Student: A tyrosine on one strand of the target, a HicB family protein from Coriobacteriia, offers both a ring and a hydroxyl to a nanobody that also reaches the neighboring helix.

Target sequence: MSKYTAKVQKADGWWVIEVPEIGYCTQARNYSELNTMTRDLIKITTDDEDIDVAYEYDLPSEVAEAVELKRQAAELEARAMRTQGIAAKKLHDMGVSLRDIGALLGISHQRAHQLVKAR

Starting nanobody: QVQLQESGGGLVQPGGSLRLSCAASGDFSSDLQVGWYRQAPGHQRELVAVKLSGGPADYTESVKGRFTISRDNARKMVYLQMNSLKPEDTAVYYCNAALIRRRGGRSRIYAYWGQGTQVTVSS

Predicted starting complex, target first:
Amino acid sequence: MSKYTAKVQKADGWWVIEVPEIGYCTQARNYSELNTMTRDLIKITTDDEDIDVAYEYDLPSEVAEAVELKRQAAELEARAMRTQGIAAKKLHDMGVSLRDIGALLGISHQRAHQLVKAR
Amino acid sequence: QVQLQESGGGLVQPGGSLRLSCAASGDFSSDLQVGWYRQAPGHQRELVAVKLSGGPADYTESVKGRFTISRDNARKMVYLQMNSLKPEDTAVYYCNAALIRRRGGRSRIYAYWGQGTQVTVSS
Repeated sequence: MSKYTAKVQKADGWWVIEVPEIGYCTQARNYSELNTMTRDLIKITTDDEDIDVAYEYDLPSEVAEAVELKRQAAELEARAMRTQGIAAKKLHDMGVSLRDIGALLGISHQRAHQLVKAR
Repeated sequence: QVQLQESGGGLVQPGGSLRLSCAASGDFSSDLQVGWYRQAPGHQRELVAVKLSGGPADYTESVKGRFTISRDNARKMVYLQMNSLKPEDTAVYYCNAALIRRRGGRSRIYAYWGQGTQVTVSS
């Protein structure tokens, strides 16, 4: 897994991103687009699919920490949701009832049913 | 300051070609990174092509071999030659220039955008 640094600044209504390891920069209009724009830049210039990006924000340290922690929490939440789906399917394959799957995973019987039936 | 103005967009048949032009005014330094981005309805703006001054050009996978970015520093122009156009190339195309200034171990990035030009590939 190749590691890259994204140096992020806010300038004139844009989020601007420099990736020093490749010598390019890119921009995003909205903060929510920042990760996608950064990964696209790295992919296009290196053809590397397996990348790890560390973000460095040119913001007050309290703001930079809060922003990065929030981003990491969202990624962990997405992974937890996917893992819960895998767990529900495995429990179902073991013969655990949907009621008990729901109790084990802390979700409703209806939600356990949905996760077991999802692709 | 750099100001950018795109032209050359339009309606074209699949398999056709277009050449987009981007005229720069102001301080168009040879140090600028130049690029083209595009945005289709309902999608985020995506990088299409990027070029450092004096360096190679890089392209998103879906346009490699079909699109060519170039620049003419004397005329302050950036171009995107688009060949073998497909319906999925339909988007607003934006010219971009960026300058990275480094002082005392710190970088500052200045970025400039045009207003965009519509490219439509449809039968």

Tutor: That is Y24, numbering sequentially along each chain rather than by an antibody scheme. All structures and binding effects here are computed from modelled interfaces, not measured.

Student: The nanobody's Q33, in CDR1, rests on target Y24 and C25 and hydrogen-bonds to the C25 backbone. Its R108, in CDR3, grazes target Q9. Should I expect Q33->V with R108->H to leave binding intact, or change it?

Tutor: Change it, for the worse, the prediction says. No reliable pose emerges. Valine cannot make glutamine's side-chain hydrogen bond, though either mutation could be responsible.

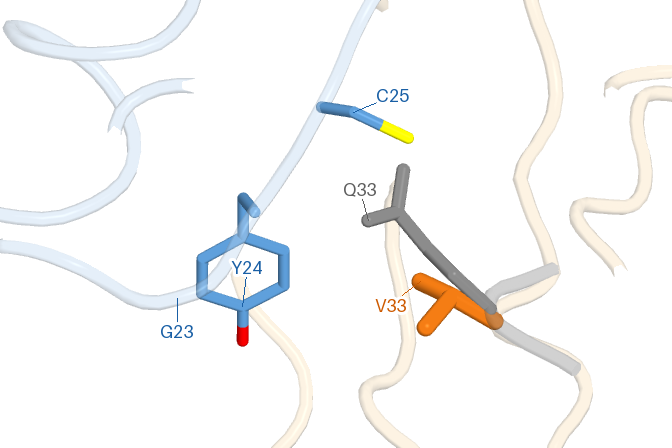
Q33->V overlaid on the earlier pose near target Y24 and C25, with the old side chain gray, the new one orange and target residues blue. In every panel, a dashed line is a polar contact in that particular model; the discussion ignores those that don't recur across predictions.

Student: In CDR3, I100 lies against target E18 and C25, and R106 forms a salt bridge with the target's D58. Describe the change in predicted affinity from I100->T with R106->Q.

Tutor: Predicted affinity falls, and the placement is uncertain. Threonine offers less nonpolar surface and glutamine lacks the charge, but their effects are not separated.

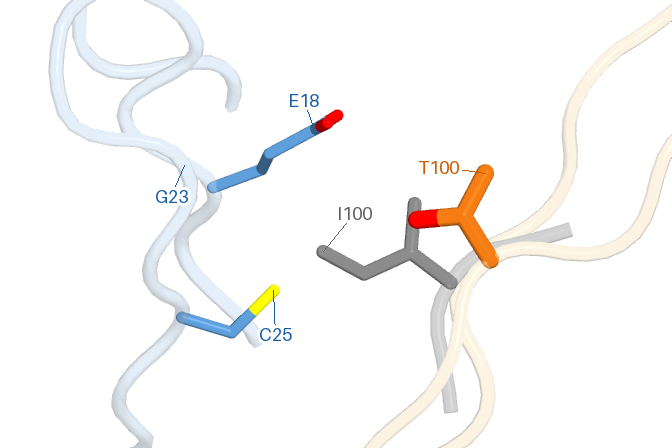
I100->T beside target E18, G23 and C25.

Student: The backbone of P56, in CDR2, hydrogen-bonds to target Y24, and N96, in CDR3, to target Q27. Any binding benefit from P56->L with N96->T?

Tutor: None. The pair is a large predicted liability, without a dependable pose. Losing proline may loosen the loop, or threonine may fall short of Q27.

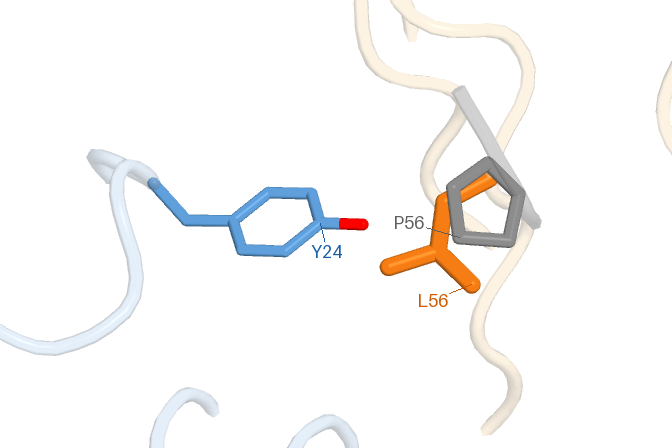
P56->L overlaid on the earlier pose beside target Y24.

Student: Back to R108, which only brushes target Q9. True or false: R108->Q would favor binding.

Tutor: False; predicted binding is about the same. Glutamine gains a hydrogen bond to Q9, while the backbone bonds from P56 to target Y24 and I109 to target Q9 disappear. These may offset each other, and the mutation is not kept.

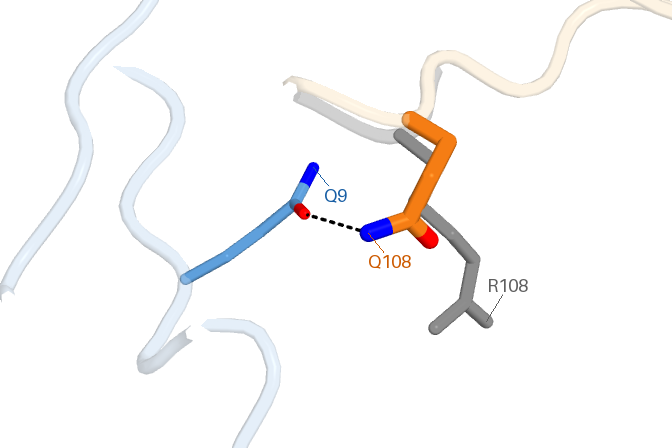
R108->Q beside target Q9.

Student: The nanobody's own D58, in CDR2, hydrogen-bonds to target Y24 and leans on I44 and T45 in the helix. S107, in CDR3, hydrogen-bonds to target E18 and, through backbone, Q9. Evaluate D58->E with S107->V.

Tutor: A worse binder in the model, with no settled pose. Valine removes the hydroxyl that suits E18, and glutamate extends a negative charge near an acidic stretch of the target. Either could hurt.

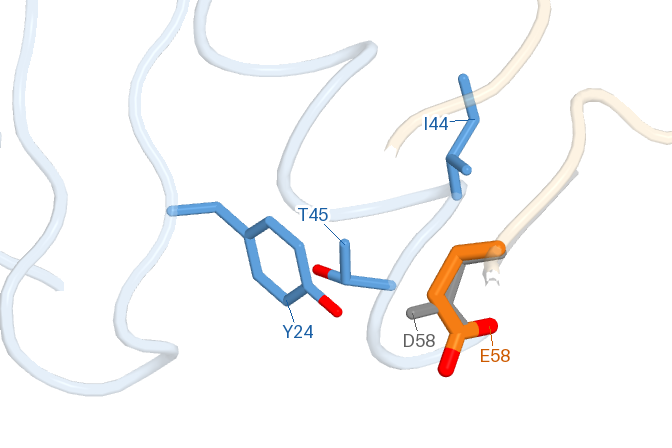
D58->E among target Y24, I44 and T45.

Student: V50, in CDR2, sits against target Y24. Good or bad for binding: V50->Q?

Tutor: Bad, as predicted, and the nanobody cannot be placed with confidence. A longer, polar side chain probably suits the tyrosine ring less than compact, nonpolar valine does.

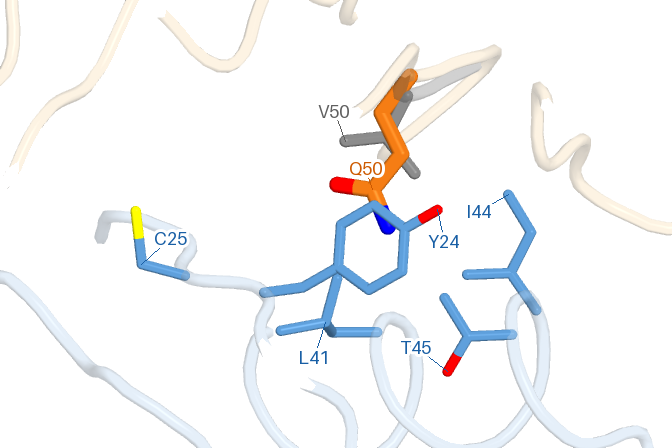
V50->Q overlaid on the earlier pose near target Y24, L41 and I44.

Student: L32, in CDR1, has no lasting target contact, while A111, in CDR3, presses on target Q27. Should I expect L32->Y with A111->G to change binding?

Tutor: Yes, for the better in the model, making this the best design so far. Y32 still has no lasting contact, and G111 only skims Q27. The nanobody's W113 gains a hydrogen bond to Q27, though I109 loses its backbone bond to target Q9. Removing the methyl may let Q27 settle against W113, but Y32 could also contribute indirectly.

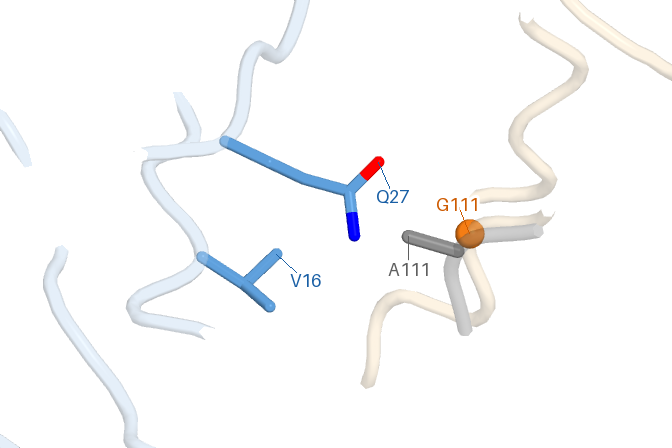
A111->G beside target V16 and Q27.

Student: With both carried forward, G111 lightly touches target Q27. What does G111->Y do to predicted affinity?

Tutor: Predicted affinity falls sharply, and no credible pose remains. Alanine and glycine both fit, so there is probably no room for a ring against these target strands.

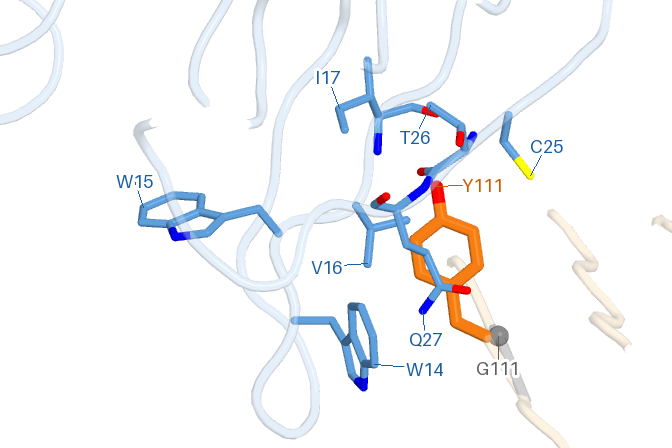
G111->Y overlaid on the earlier pose near target W14, V16 and Q27.

Student: L52, in CDR2, nestles against target Y24, and I100 against target E18 and C25. Any benefit from L52->M with I100->F?

Tutor: None. Predicted binding is far worse, with an unresolved pose. Both replacements are hydrophobic, so shape may be the problem, though neither can be blamed alone.

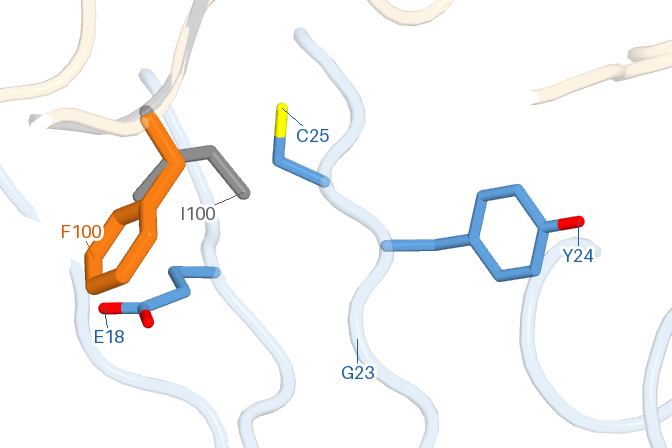
I100->F beside target E18, Y24 and C25.

Student: N96 hydrogen-bonds to target Q27, and S107 to target Q9 and E18. True or false: N96->V with S107->P would favor binding.

Tutor: False; it is predicted to disfavor binding strongly, leaving no trustworthy pose. Neither new side chain can hydrogen-bond, and proline also lacks a backbone NH. Both positions have now lost ground twice, always alongside another mutation.

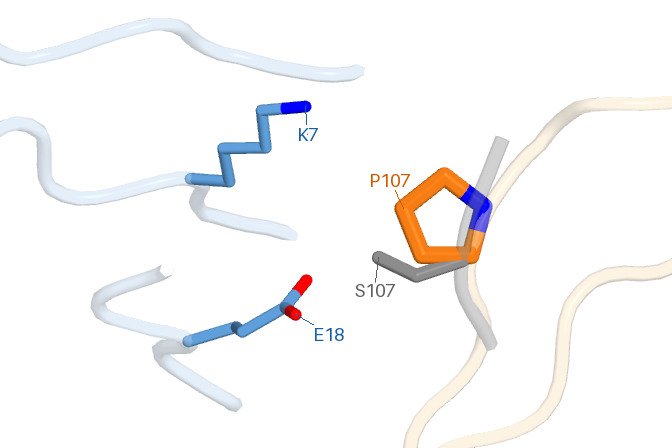
S107->P overlaid on the earlier pose near target K7 and E18.

Student: Y59, in CDR2, makes only glancing contact with target I44. Evaluate Y59->Q.

Tutor: A far worse predicted binder, with no clear placement. So light a contact doesn't explain that. Perhaps the nanobody needs nonpolar bulk here to support its own structure.

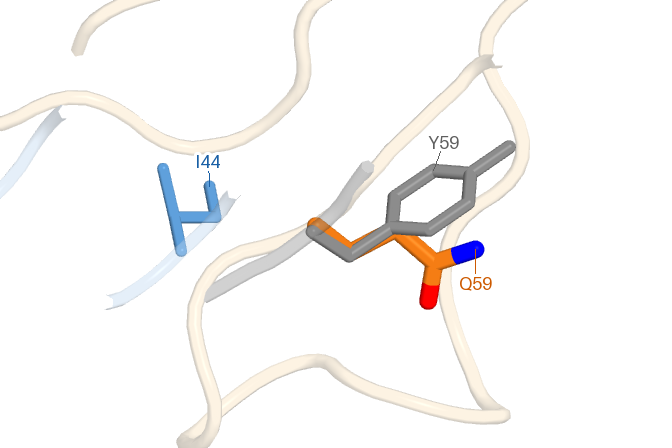
Y59->Q overlaid on the earlier pose beside target I44.

Student: Again the nanobody's D58, bonded to target Y24 and resting on I44 and T45. Good or bad: D58->K?

Tutor: Good, by prediction, and it becomes the best design so far. Lysine gives up the Y24 bond but still lies along I44 and T45. A close approach of like charges, between nanobody E61 and target D47, also disappears in this model. A positive charge plausibly suits this region, which holds target D40 and D47.

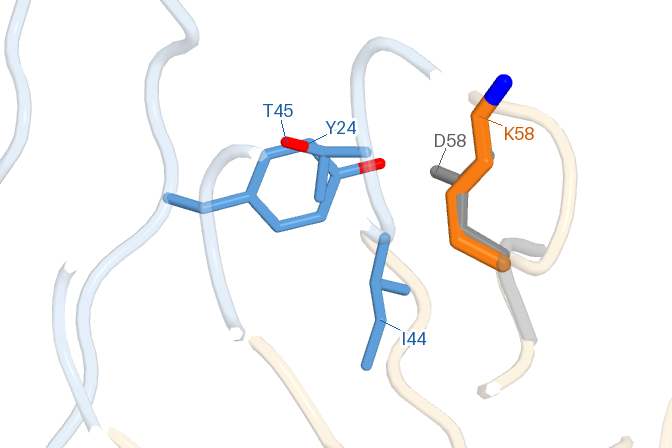
D58->K among target Y24, I44 and T45.

Student: We keep K58. Y59 grazes target I44, and R106 pairs with the target's D58. Should I expect Y59->M with R106->P to leave binding intact, or change it?

Tutor: Change it, for the better, according to the model, so both enter the best design so far. M59 still grazes I44, while P106 loses the salt bridge and has no consistent target contact. The contacts don't explain the gain. Proline might steady CDR3, but the credit cannot be divided.

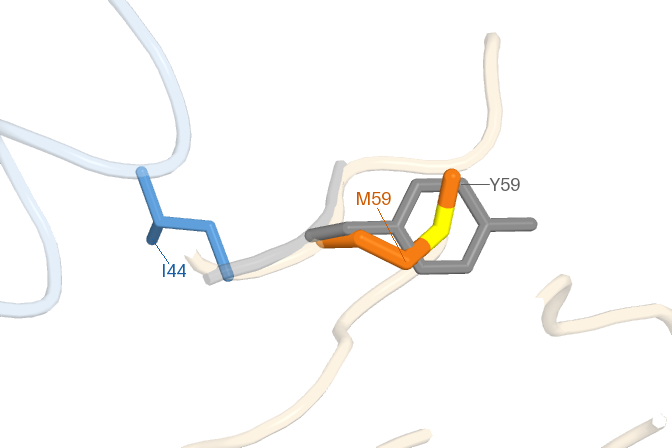
Y59->M beside target I44.

Student: L52 rests on target Y24, and M59 brushes target I44. Describe the predicted effect of L52->K with M59->L.

Tutor: Predicted affinity holds about steady, so neither is kept. K52 lies against target G23 and Y24 and hydrogen-bonds to the G23 backbone, while L59 still brushes I44. Lysine's carbon chain apparently stands in for leucine, and position 59 stays nonpolar.

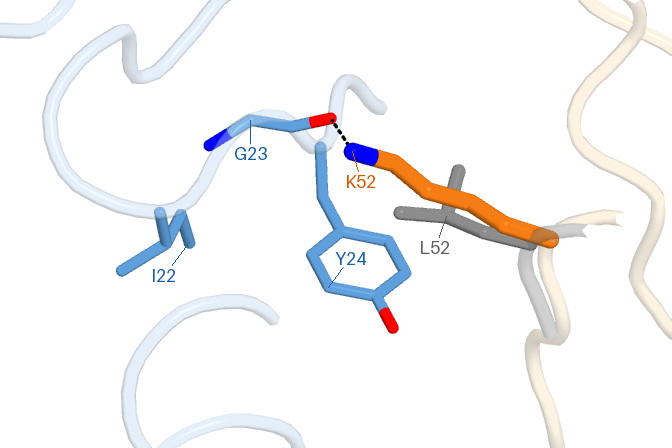
L52->K beside target I22, G23 and Y24.

Student: L52 still meets target Y24, and I109, in CDR3, covers target V16, I17, E18 and C25. Any benefit from L52->M with I109->K?

Tutor: None. It's a large predicted liability, and no convincing pose is found. Lysine may bury a charge on a largely nonpolar patch despite nearby E18. However, L52->M appears in both this and an earlier losing pair, so it remains a suspect too.

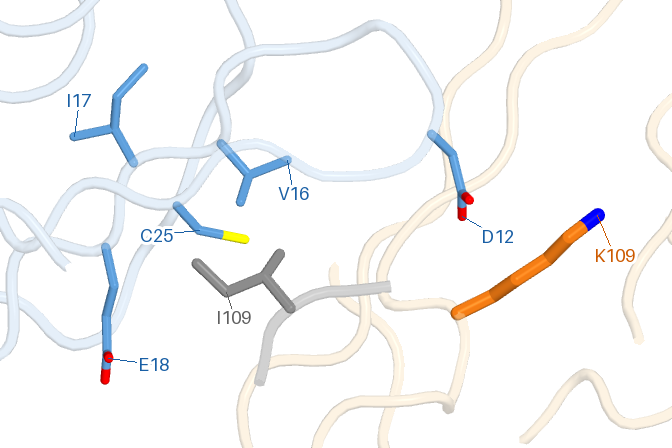
I109->K overlaid on the earlier pose near target V16, E18 and C25.

Student: K58 lies along target I44 and T45, now with a hydrogen bond to the T45 backbone, and R108 skims target Q9. True or false: K58->I with R108->Q would favor binding.

Tutor: False; predicted binding is far worse. The nanobody takes a different pose, with I58 against target Q9 and V16 and Q108 just reaching target I44. R108->Q was about neutral in an earlier background, which suggests that losing lysine's charge and reach matters more.

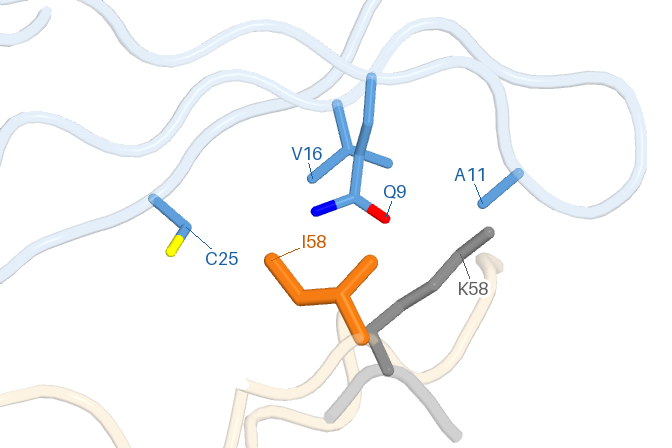
K58->I near target Q9, V16 and C25, with the old binder overlaid on the new pose.

Student: Which design is best overall?

Tutor: The one carrying L32->Y, D58->K, Y59->M, R106->P and A111->G. It is predicted to bind far better than the start, with moderate confidence in the interface.

Final nanobody: QVQLQESGGGLVQPGGSLRLSCAASGDFSSDYQVGWYRQAPGHQRELVAVKLSGGPAKMTESVKGRFTISRDNARKMVYLQMNSLKPEDTAVYYCNAALIRRRGGPSRIYGYWGQGTQVTVSS

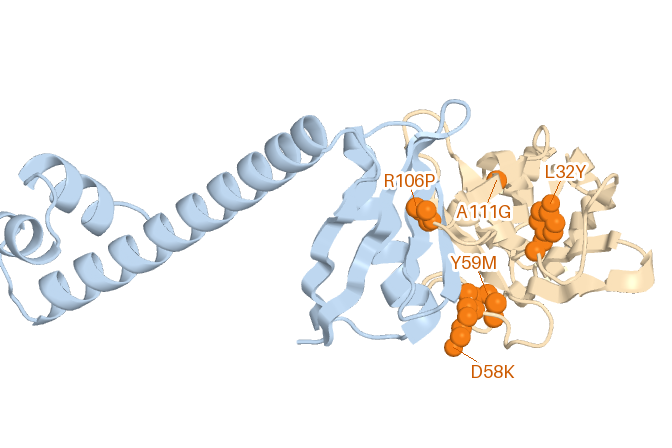
The final complex, with the target pale blue, the nanobody pale orange and side chains that differ from the start as orange spheres.

Student: So what does this target want from a binder?

Tutor: The predictions favor nonpolar cover on its strands: nanobody V50 and L52 on target Y24, and I100 and I109 around target C25. They also retain polar partners: Q33 for the target's C25 backbone, S107 and R102 for its E18, and N96 and W113 for its Q27. Most of these were changed only in pairs or not at all, so their individual worth is uncertain.

Along the target's helix, framework Y37 meets M37 and L47 meets L41 and I44. Lysine is favored at nanobody position 58, and K64 pairs with target D47, although nanobody E61 is again close to that acid in the final model.

The predictions also favor a tiny residue at nanobody position 111 and nonpolar bulk at 59, while the salt bridge from 106 appears dispensable. Avoid a large ring at 111, glutamine at 50 or 59, and an acid at 58.